Client: The target is a 4Fe-4S ferredoxin-type domain-containing protein.

Target sequence: MPWLVGYPREMINWHPTIDPEKCVKCGMCMNCGRDVYDWTDEGPVVARPNQCIVGCNTCANLCMGEAISFPDKETIREIYKREKIWAKVKRQLEEEGKIKTRQGAEEKGGCCEGGCSS

Starting minibinder: SRRSYYRRKFKKIAKRLKNVIQRLLESDDDDDEAIDEFFDLMDEMDDVAKFLGMREAARIYEAIL

The two are predicted to dock like this:
């Protein structure tokens, strides 16, 4: 995920939580494209919470039993602002040469002459 | 068709999301307004995703991100 490059995903508490008393075992959440869930004899479990896309709660909106909940999205916005996550992502991508600095348009960013000694 | 309409709508929102991500990557420092727009667009995509289903929405998310 480019928007988290260089920031540990596990530091962001964003993943679904399942209330087993509300779950009707419809299987809708197993359609998650991030493979967050496993299916067991007792219904779905959140097996890979850190695969969840930060800010996505589509599975909760589609849950037939309304058994899936997420943290408050205002908390996530505050974390992004406080931890300067986007600034960290930008710095990491610049260090990897995947984007250019905006001020560096005149710097010929990373034009090494192929530096070959041969 | 109705599914085709929502698929196009979802992709338009996703394009706006790509543009906000580009703004965030081009900013010299914090852009709190763009962070808010990023999460507002995620909410809009989520509202449309229930008409497409999770598999289709996830594929489009992966293509953006």
């Amino acid at each position: 995920m480019p928007w988290l490059v260089g920031y540990p995903r596990e530091m962001i508490n964003w993943h679904p939580t399942i209330d087993p008393e509300k779950c009707v075992k419809c299987g809708m959440c197993m359609n998650c494209g991030r493979d967050v869930y496993d299916w067991t004899d007792e219904g779905p479990v959140v097996a890979r919470p850190n695969q969840c896309i930060v800010g996505c709660n589509t599975c909760a909106n589609l849950c037939m039993g309304e058994a899936i909940s997420f943290p408050d999205k205002e908390t996530i916005r505050e974390i992004y602002k406080r931890e300067k996550i986007w600034a960290k992502v930008k710095r990491q991508l610049e260090e990897e040469g995947k984007i250019k600095t905006r001020q560096g348009a005149e710097e010929k960013g990373g034009c090494c002459e192929g530096g070959c000694s041969s | 068709s109705r599914r085709s309409y929502y698929r196009r709508k979802f992709k338009k929102i996703a394009k706006r999301l790509k543009n906000v991500i580009q703004r965030l990557l081009e900013s010299d420092d914090d852009d709190d307004e763009a962070i808010d727009e990023f999460f507002d667009l995620m909410d809009e995509m989520d509202d449309v995703a229930k008409f497409l289903g999770m598999r289709e929405a996830a594929r489009i998310y992966e293509a953006i991100l």

Consultant: All structures and binding effects here are computed predictions, not measurements.

Client: The first trial changes I to T at position 35 of the binder, where isoleucine rests against target Y80 and K81. What happens?

Consultant: The substitution is expected to enhance affinity and becomes the baseline. Threonine keeps only the K81 contact, so the contacts don't explain the gain.

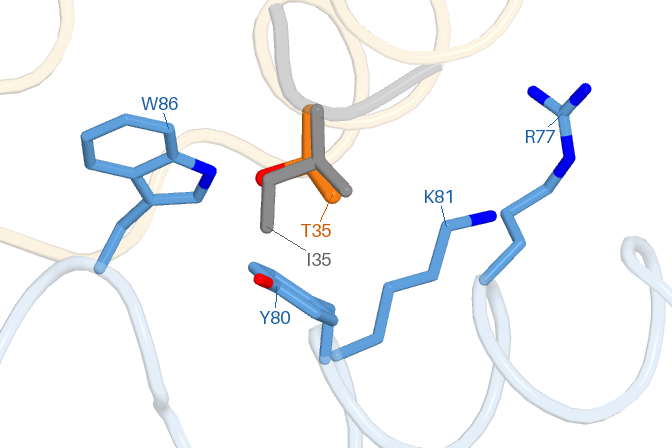
I to T at position 35 near target R77, Y80, K81 and W86, with the old side chain gray, the new orange and the target blue. The close-ups each come from a single predicted structure, whose polar contacts are dashed; the text goes by what most predictions agree on, which may be fewer bonds.

Client: Next come M to L at position 42 and L to W at position 65. The old residues touch target G55 and M1, respectively.

Consultant: The pair is expected to reduce affinity and is dropped. Leucine meets target V54 and tryptophan W3, but binder D46 loses a hydrogen bond to the backbone of target T58, which may be the cost.

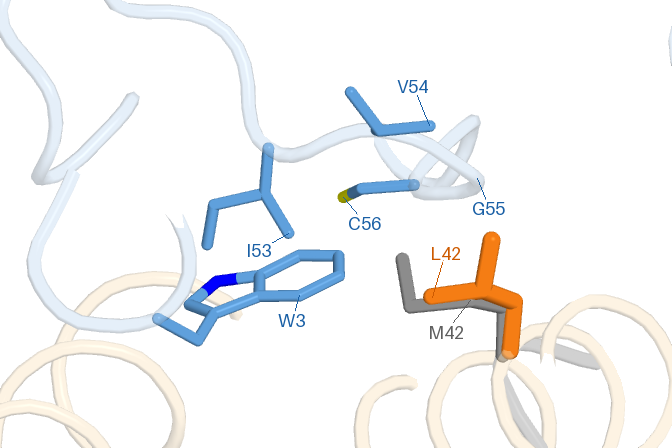
M to L at position 42, with target W3, I53, V54, G55 and C56.

Client: What about M to N at position 54? Methionine lies against target N31, C32, T58, C59 and L62.

Consultant: Expect reduced affinity; the baseline stays. Asparagine reaches only target M28 and L62, probably covering this partly nonpolar patch less well.

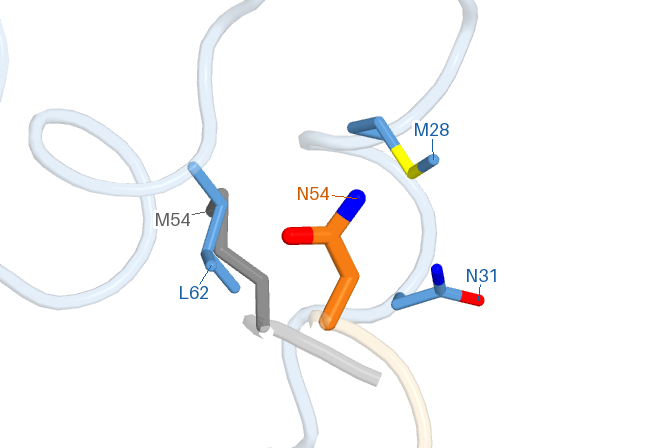
M to N at position 54, with target M28, N31 and L62.

Client: And D to L at position 46 with K to Y at position 50? Aspartate hydrogen-bonds to target N57, T58 and N61, and lysine touches N61.

Consultant: These are expected to reduce affinity sharply and are discarded. No reliable binding arrangement emerges. Leucine's side chain cannot hydrogen-bond, a plausible cause, though tyrosine may contribute.

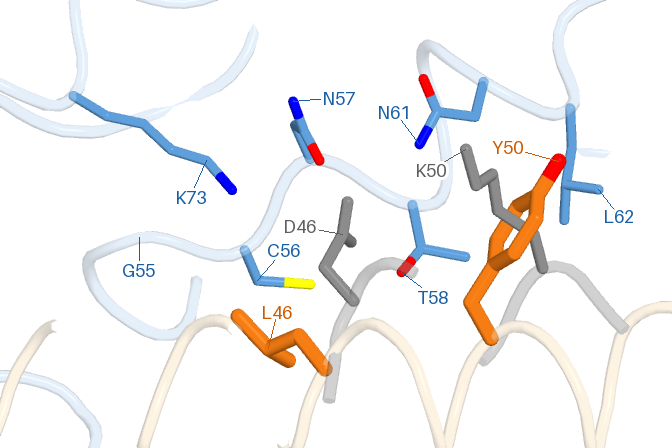
D to L at position 46 and K to Y at position 50, near target N57, T58, N61 and L62.

Client: Suppose it is D to N at position 46 instead, plus Y to M at position 61, where tyrosine contacts target L4 and I53?

Consultant: Enhanced affinity is expected, and both join the baseline. Asparagine hydrogen-bonds to the target backbone at G55 and N57 and to the N57 and T58 side chains, while methionine only grazes target M1 and I53. An amide both donates and accepts hydrogen bonds, which may suit this site, but neither substitution is tested alone.

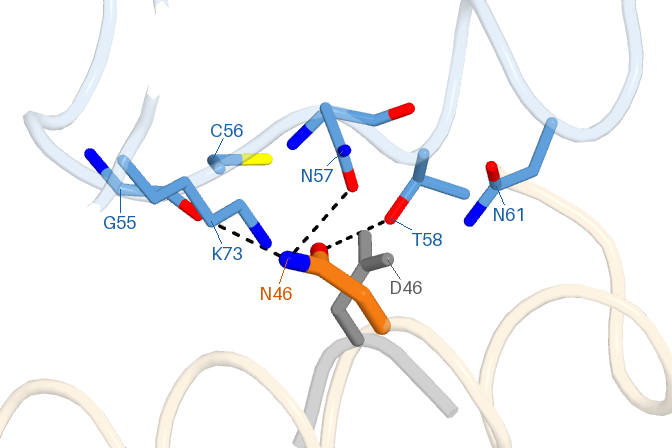
D to N at position 46, near target G55, C56, N57 and T58.

Client: Now F to W at position 39 and M to I at position 42. Phenylalanine sits among target V54, I76, R77 and Y80, and methionine against G55 and C56.

Consultant: Together they are expected to reduce affinity, so neither stays. They lose target V54 and C56, and binder N46 loses its bonds to target N57. The larger ring or the branched chain may fit poorly.

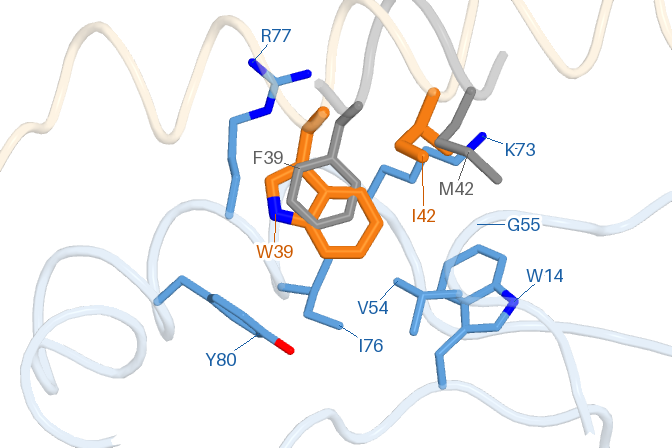
F to W at position 39 and M to I at position 42, near target V54, G55, I76, R77 and Y80.

Client: What of T to I at position 35 with N to D at position 46? Threonine skims target Y80, K81 and W86; asparagine bonds to G55, N57 and T58.

Consultant: A large reduction in affinity is expected, and the baseline holds. Isoleucine contacts target Y80 and K81 again, and aspartate bonds to T58 and N61 but not G55. That missing backbone bond may matter, as may undoing the first trial's gain.

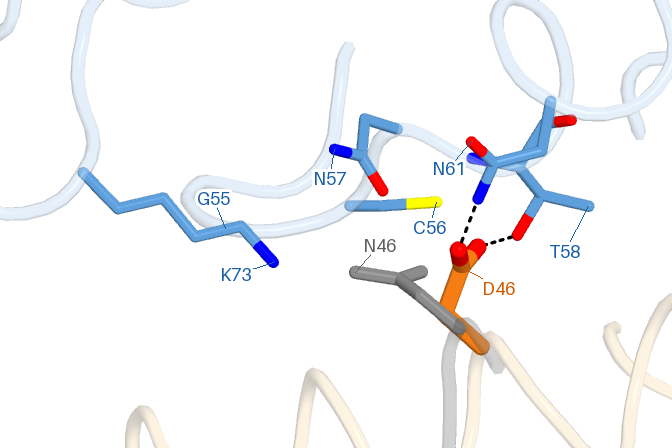
N to D at position 46, near target G55, N57, T58 and N61.

Client: How does F to L at position 38 fare? The ring touches target L4 and W86.

Consultant: It is expected to reduce affinity greatly, so phenylalanine stays. Leucine keeps only W86, and other binder residues lose a contact with target V54 and a salt bridge to K90. The ring's reach seems to help seat the binder.

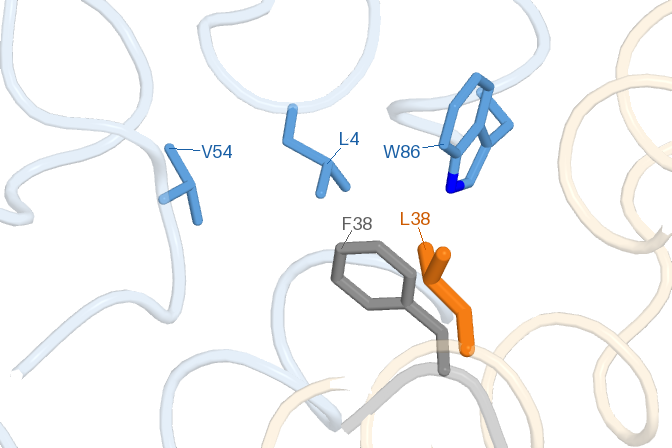
F to L at position 38, with target L4, V54 and W86.

Client: Then D to V at position 28 and D to P at position 40. The first aspartate forms salt bridges with target K90 and R102, the second with R77.

Consultant: This trial is expected to reduce affinity and is set aside. Valine meets target T101, and proline hardly reaches R77. Lost charge pairing is a likely cause, and proline may also strain the second helix.

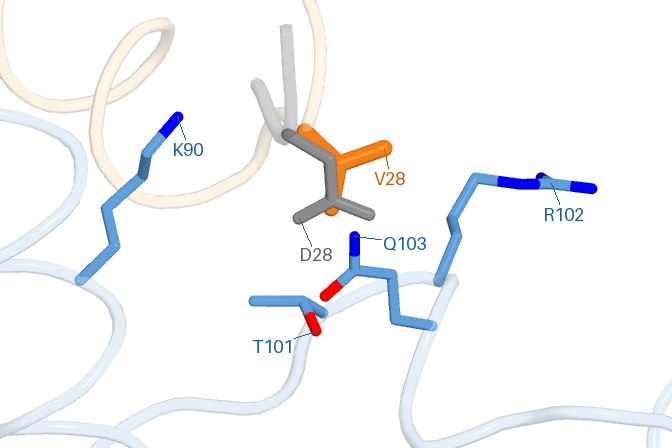
D to V at position 28, with target K90, T101, R102 and Q103.

Client: And L to G at position 25 with T to K at position 35? Leucine nestles among target W3, W86, K90 and L93; threonine brushes Y80, K81 and W86.

Consultant: Expect much reduced affinity and the same baseline. The binder cannot be placed with confidence. Glycine may empty a hydrophobic patch, or lysine may repel target K81.

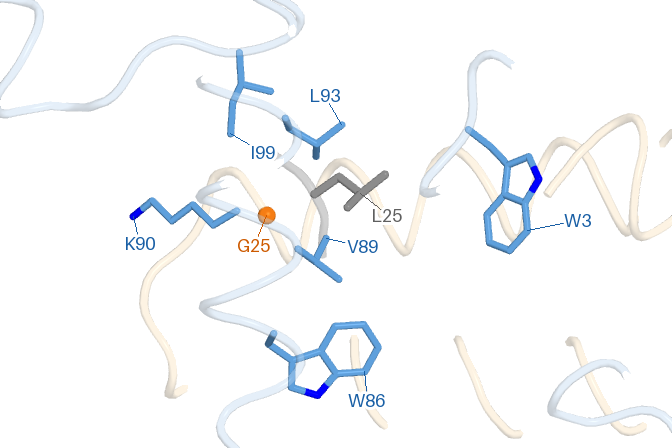
L to G at position 25, near target W3, W86, K90 and L93.

Client: What about D to P at position 43, where aspartate pairs with target K73?

Consultant: That is expected to reduce affinity substantially and is not kept. Proline makes no lasting contact, and binder F39 and M42 lose target V54 and C56, respectively. Besides removing a salt bridge, it probably distorts the helix.

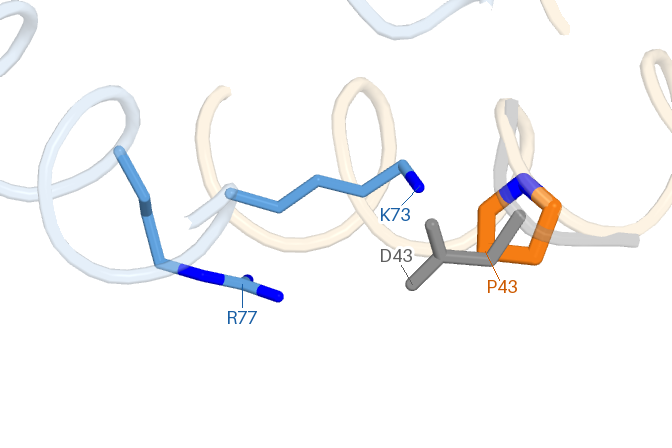
D to P at position 43, with target K73 and R77.

Client: Next are L to D at position 24 and L to A at position 25. Both leucines lean on target W86.

Consultant: A steep reduction in affinity is expected, so both leucines remain. Aspartate finds a salt bridge with target R102, but alanine only grazes K90 and Q103, and the adjoining binder loop loses its bonds to K90. The new charge pair apparently cannot make up for these losses.

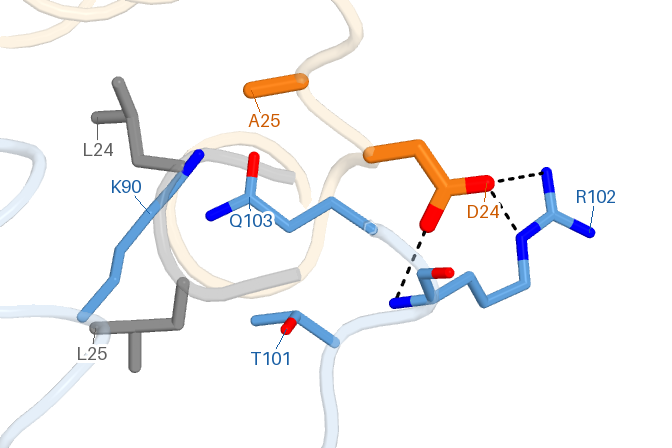
L to D at position 24 and L to A at position 25, with target K90, T101, R102 and Q103.

Client: How about M to L at position 42 with M to I at position 54? The first touches target G55 and C56, the second M28, N31, C32, C59 and L62.

Consultant: They are expected to reduce affinity markedly and are dropped. Leucine loses target C56, isoleucine trades M28 for T58, and binder N46 loses a bond to the target backbone. Branched chains may adapt less well than flexible methionine.

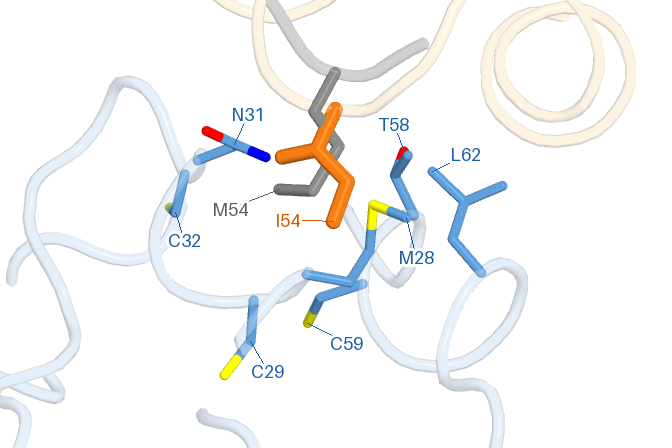
M to I at position 54, near target M28, N31, C32, T58 and L62.

Client: Now M to A at position 54, on that same patch, and A to H at position 58, where alanine scarcely reaches target G33.

Consultant: This combination is expected to enhance affinity and becomes the baseline. Alanine touches its patch only lightly, but histidine lies against target C32, G33 and C56 and hydrogen-bonds to the G33 backbone. Binder R55 adds a backbone bond to target N31. These gains plausibly outweigh the lost methionine contacts.

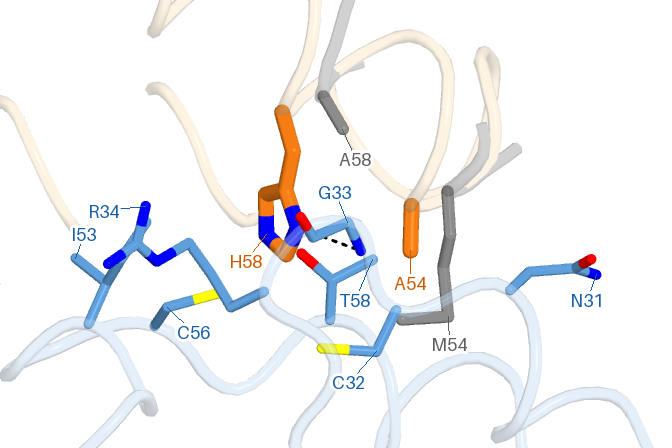
M to A at position 54 and A to H at position 58, near target N31, C32, G33 and C56.

Client: What follows from M to P at position 42 and H to W at position 58? Methionine contacts target G55 and C56, and histidine has that G33 bond.

Consultant: Greatly reduced affinity is expected; the baseline stands. Tryptophan adds contacts with target R34 and I53 but loses the hydrogen bond, while proline merely brushes G55 and K73. The lost bond or a disturbed helix could be responsible.

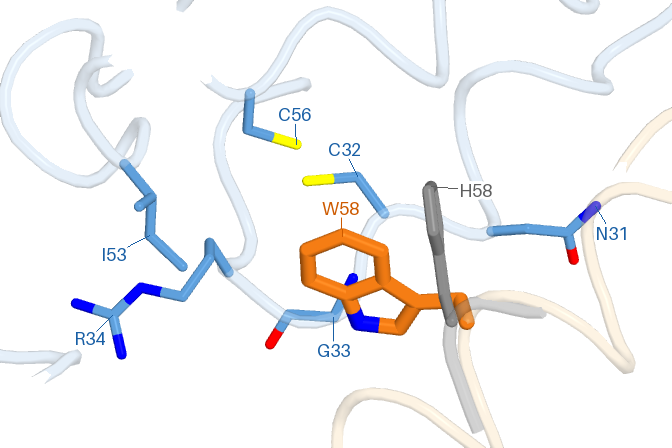
H to W at position 58, near target C32, G33, R34, I53 and C56.

Client: And L to M at position 17 with K to V at position 50? Leucine has no stable target contact, and lysine just skims target N61 and L62.

Consultant: The two are expected to enhance affinity and are carried forward. Methionine also lacks a stable contact, while valine settles against N61 and L62. A compact nonpolar group may suit that surface, though the credit cannot be separated.

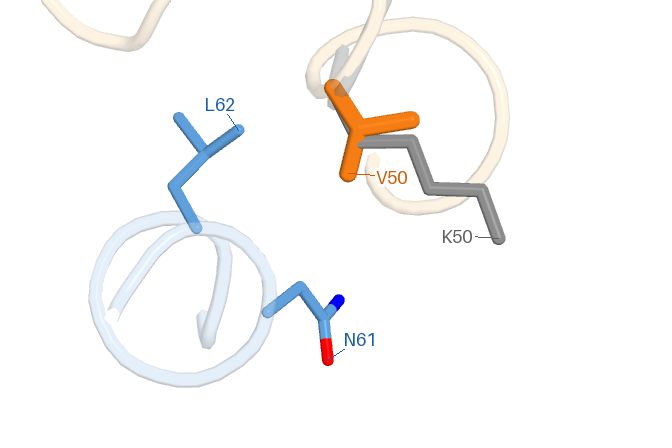
K to V at position 50, with target N61 and L62.

Client: Then N to D at position 46 and A to P at position 54? Asparagine bonds to target G55 and N57; alanine lightly touches the patch around N31 and L62.

Consultant: These substitutions are expected to reduce affinity and are left out. Aspartate bonds to target N57, T58 and N61, and proline contacts N31, C32, T58 and L62. However, the G55 bond disappears and binder V50 loses target N61, which may outweigh the additions.

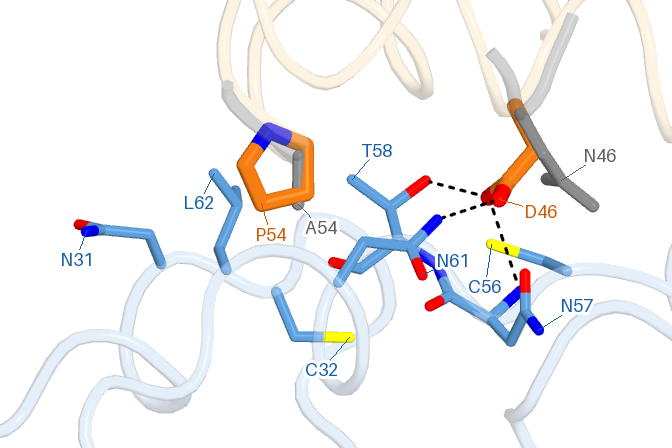
N to D at position 46 and A to P at position 54, near target N31, C32, N57, T58 and N61.

Client: Which design comes out best, and what does this target want?

Consultant: The best carries T35, N46, M61, A54, H58, M17 and V50, a set expected to enhance affinity greatly over the start.

Final sequence: SRRSYYRRKFKKIAKRMKNVIQRLLESDDDDDEATDEFFDLMDEMNDVAVFLGAREAHRIMEAIL

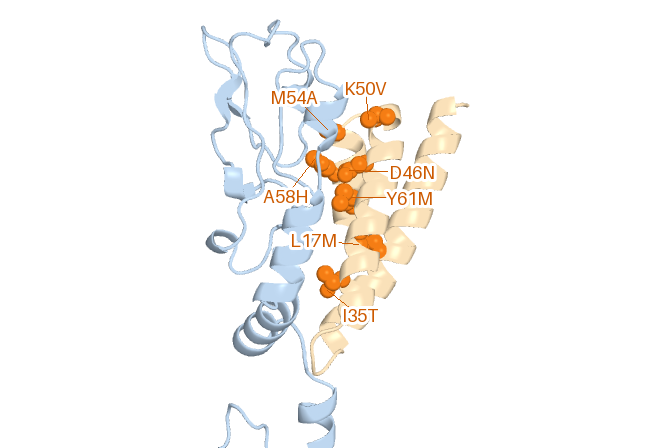
The final complex, with the target pale blue, the binder pale orange and substituted side chains as orange spheres.

The predictions favor hydrophobic binder residues at two sites: L24, L25 and F38 around target W86, and F39 and M42 along the target's I53 to G55 loop. They also favor acidic residues at binder positions 28, 40 and 43, facing target K90, R77 and K73.

The preferred design hydrogen-bonds to the target backbone at G55 and G33 through binder N46 and H58, with threonine at position 35 and compact valine at position 50. Of the retained substitutions, only that threonine is tested alone.

The predictions argue against shrinking the hydrophobic residues around target W86, placing proline in the second helix, or putting asparagine at position 54. Replacing binder M42 or restoring D46 also looks unfavorable, though both are tried only in pairs.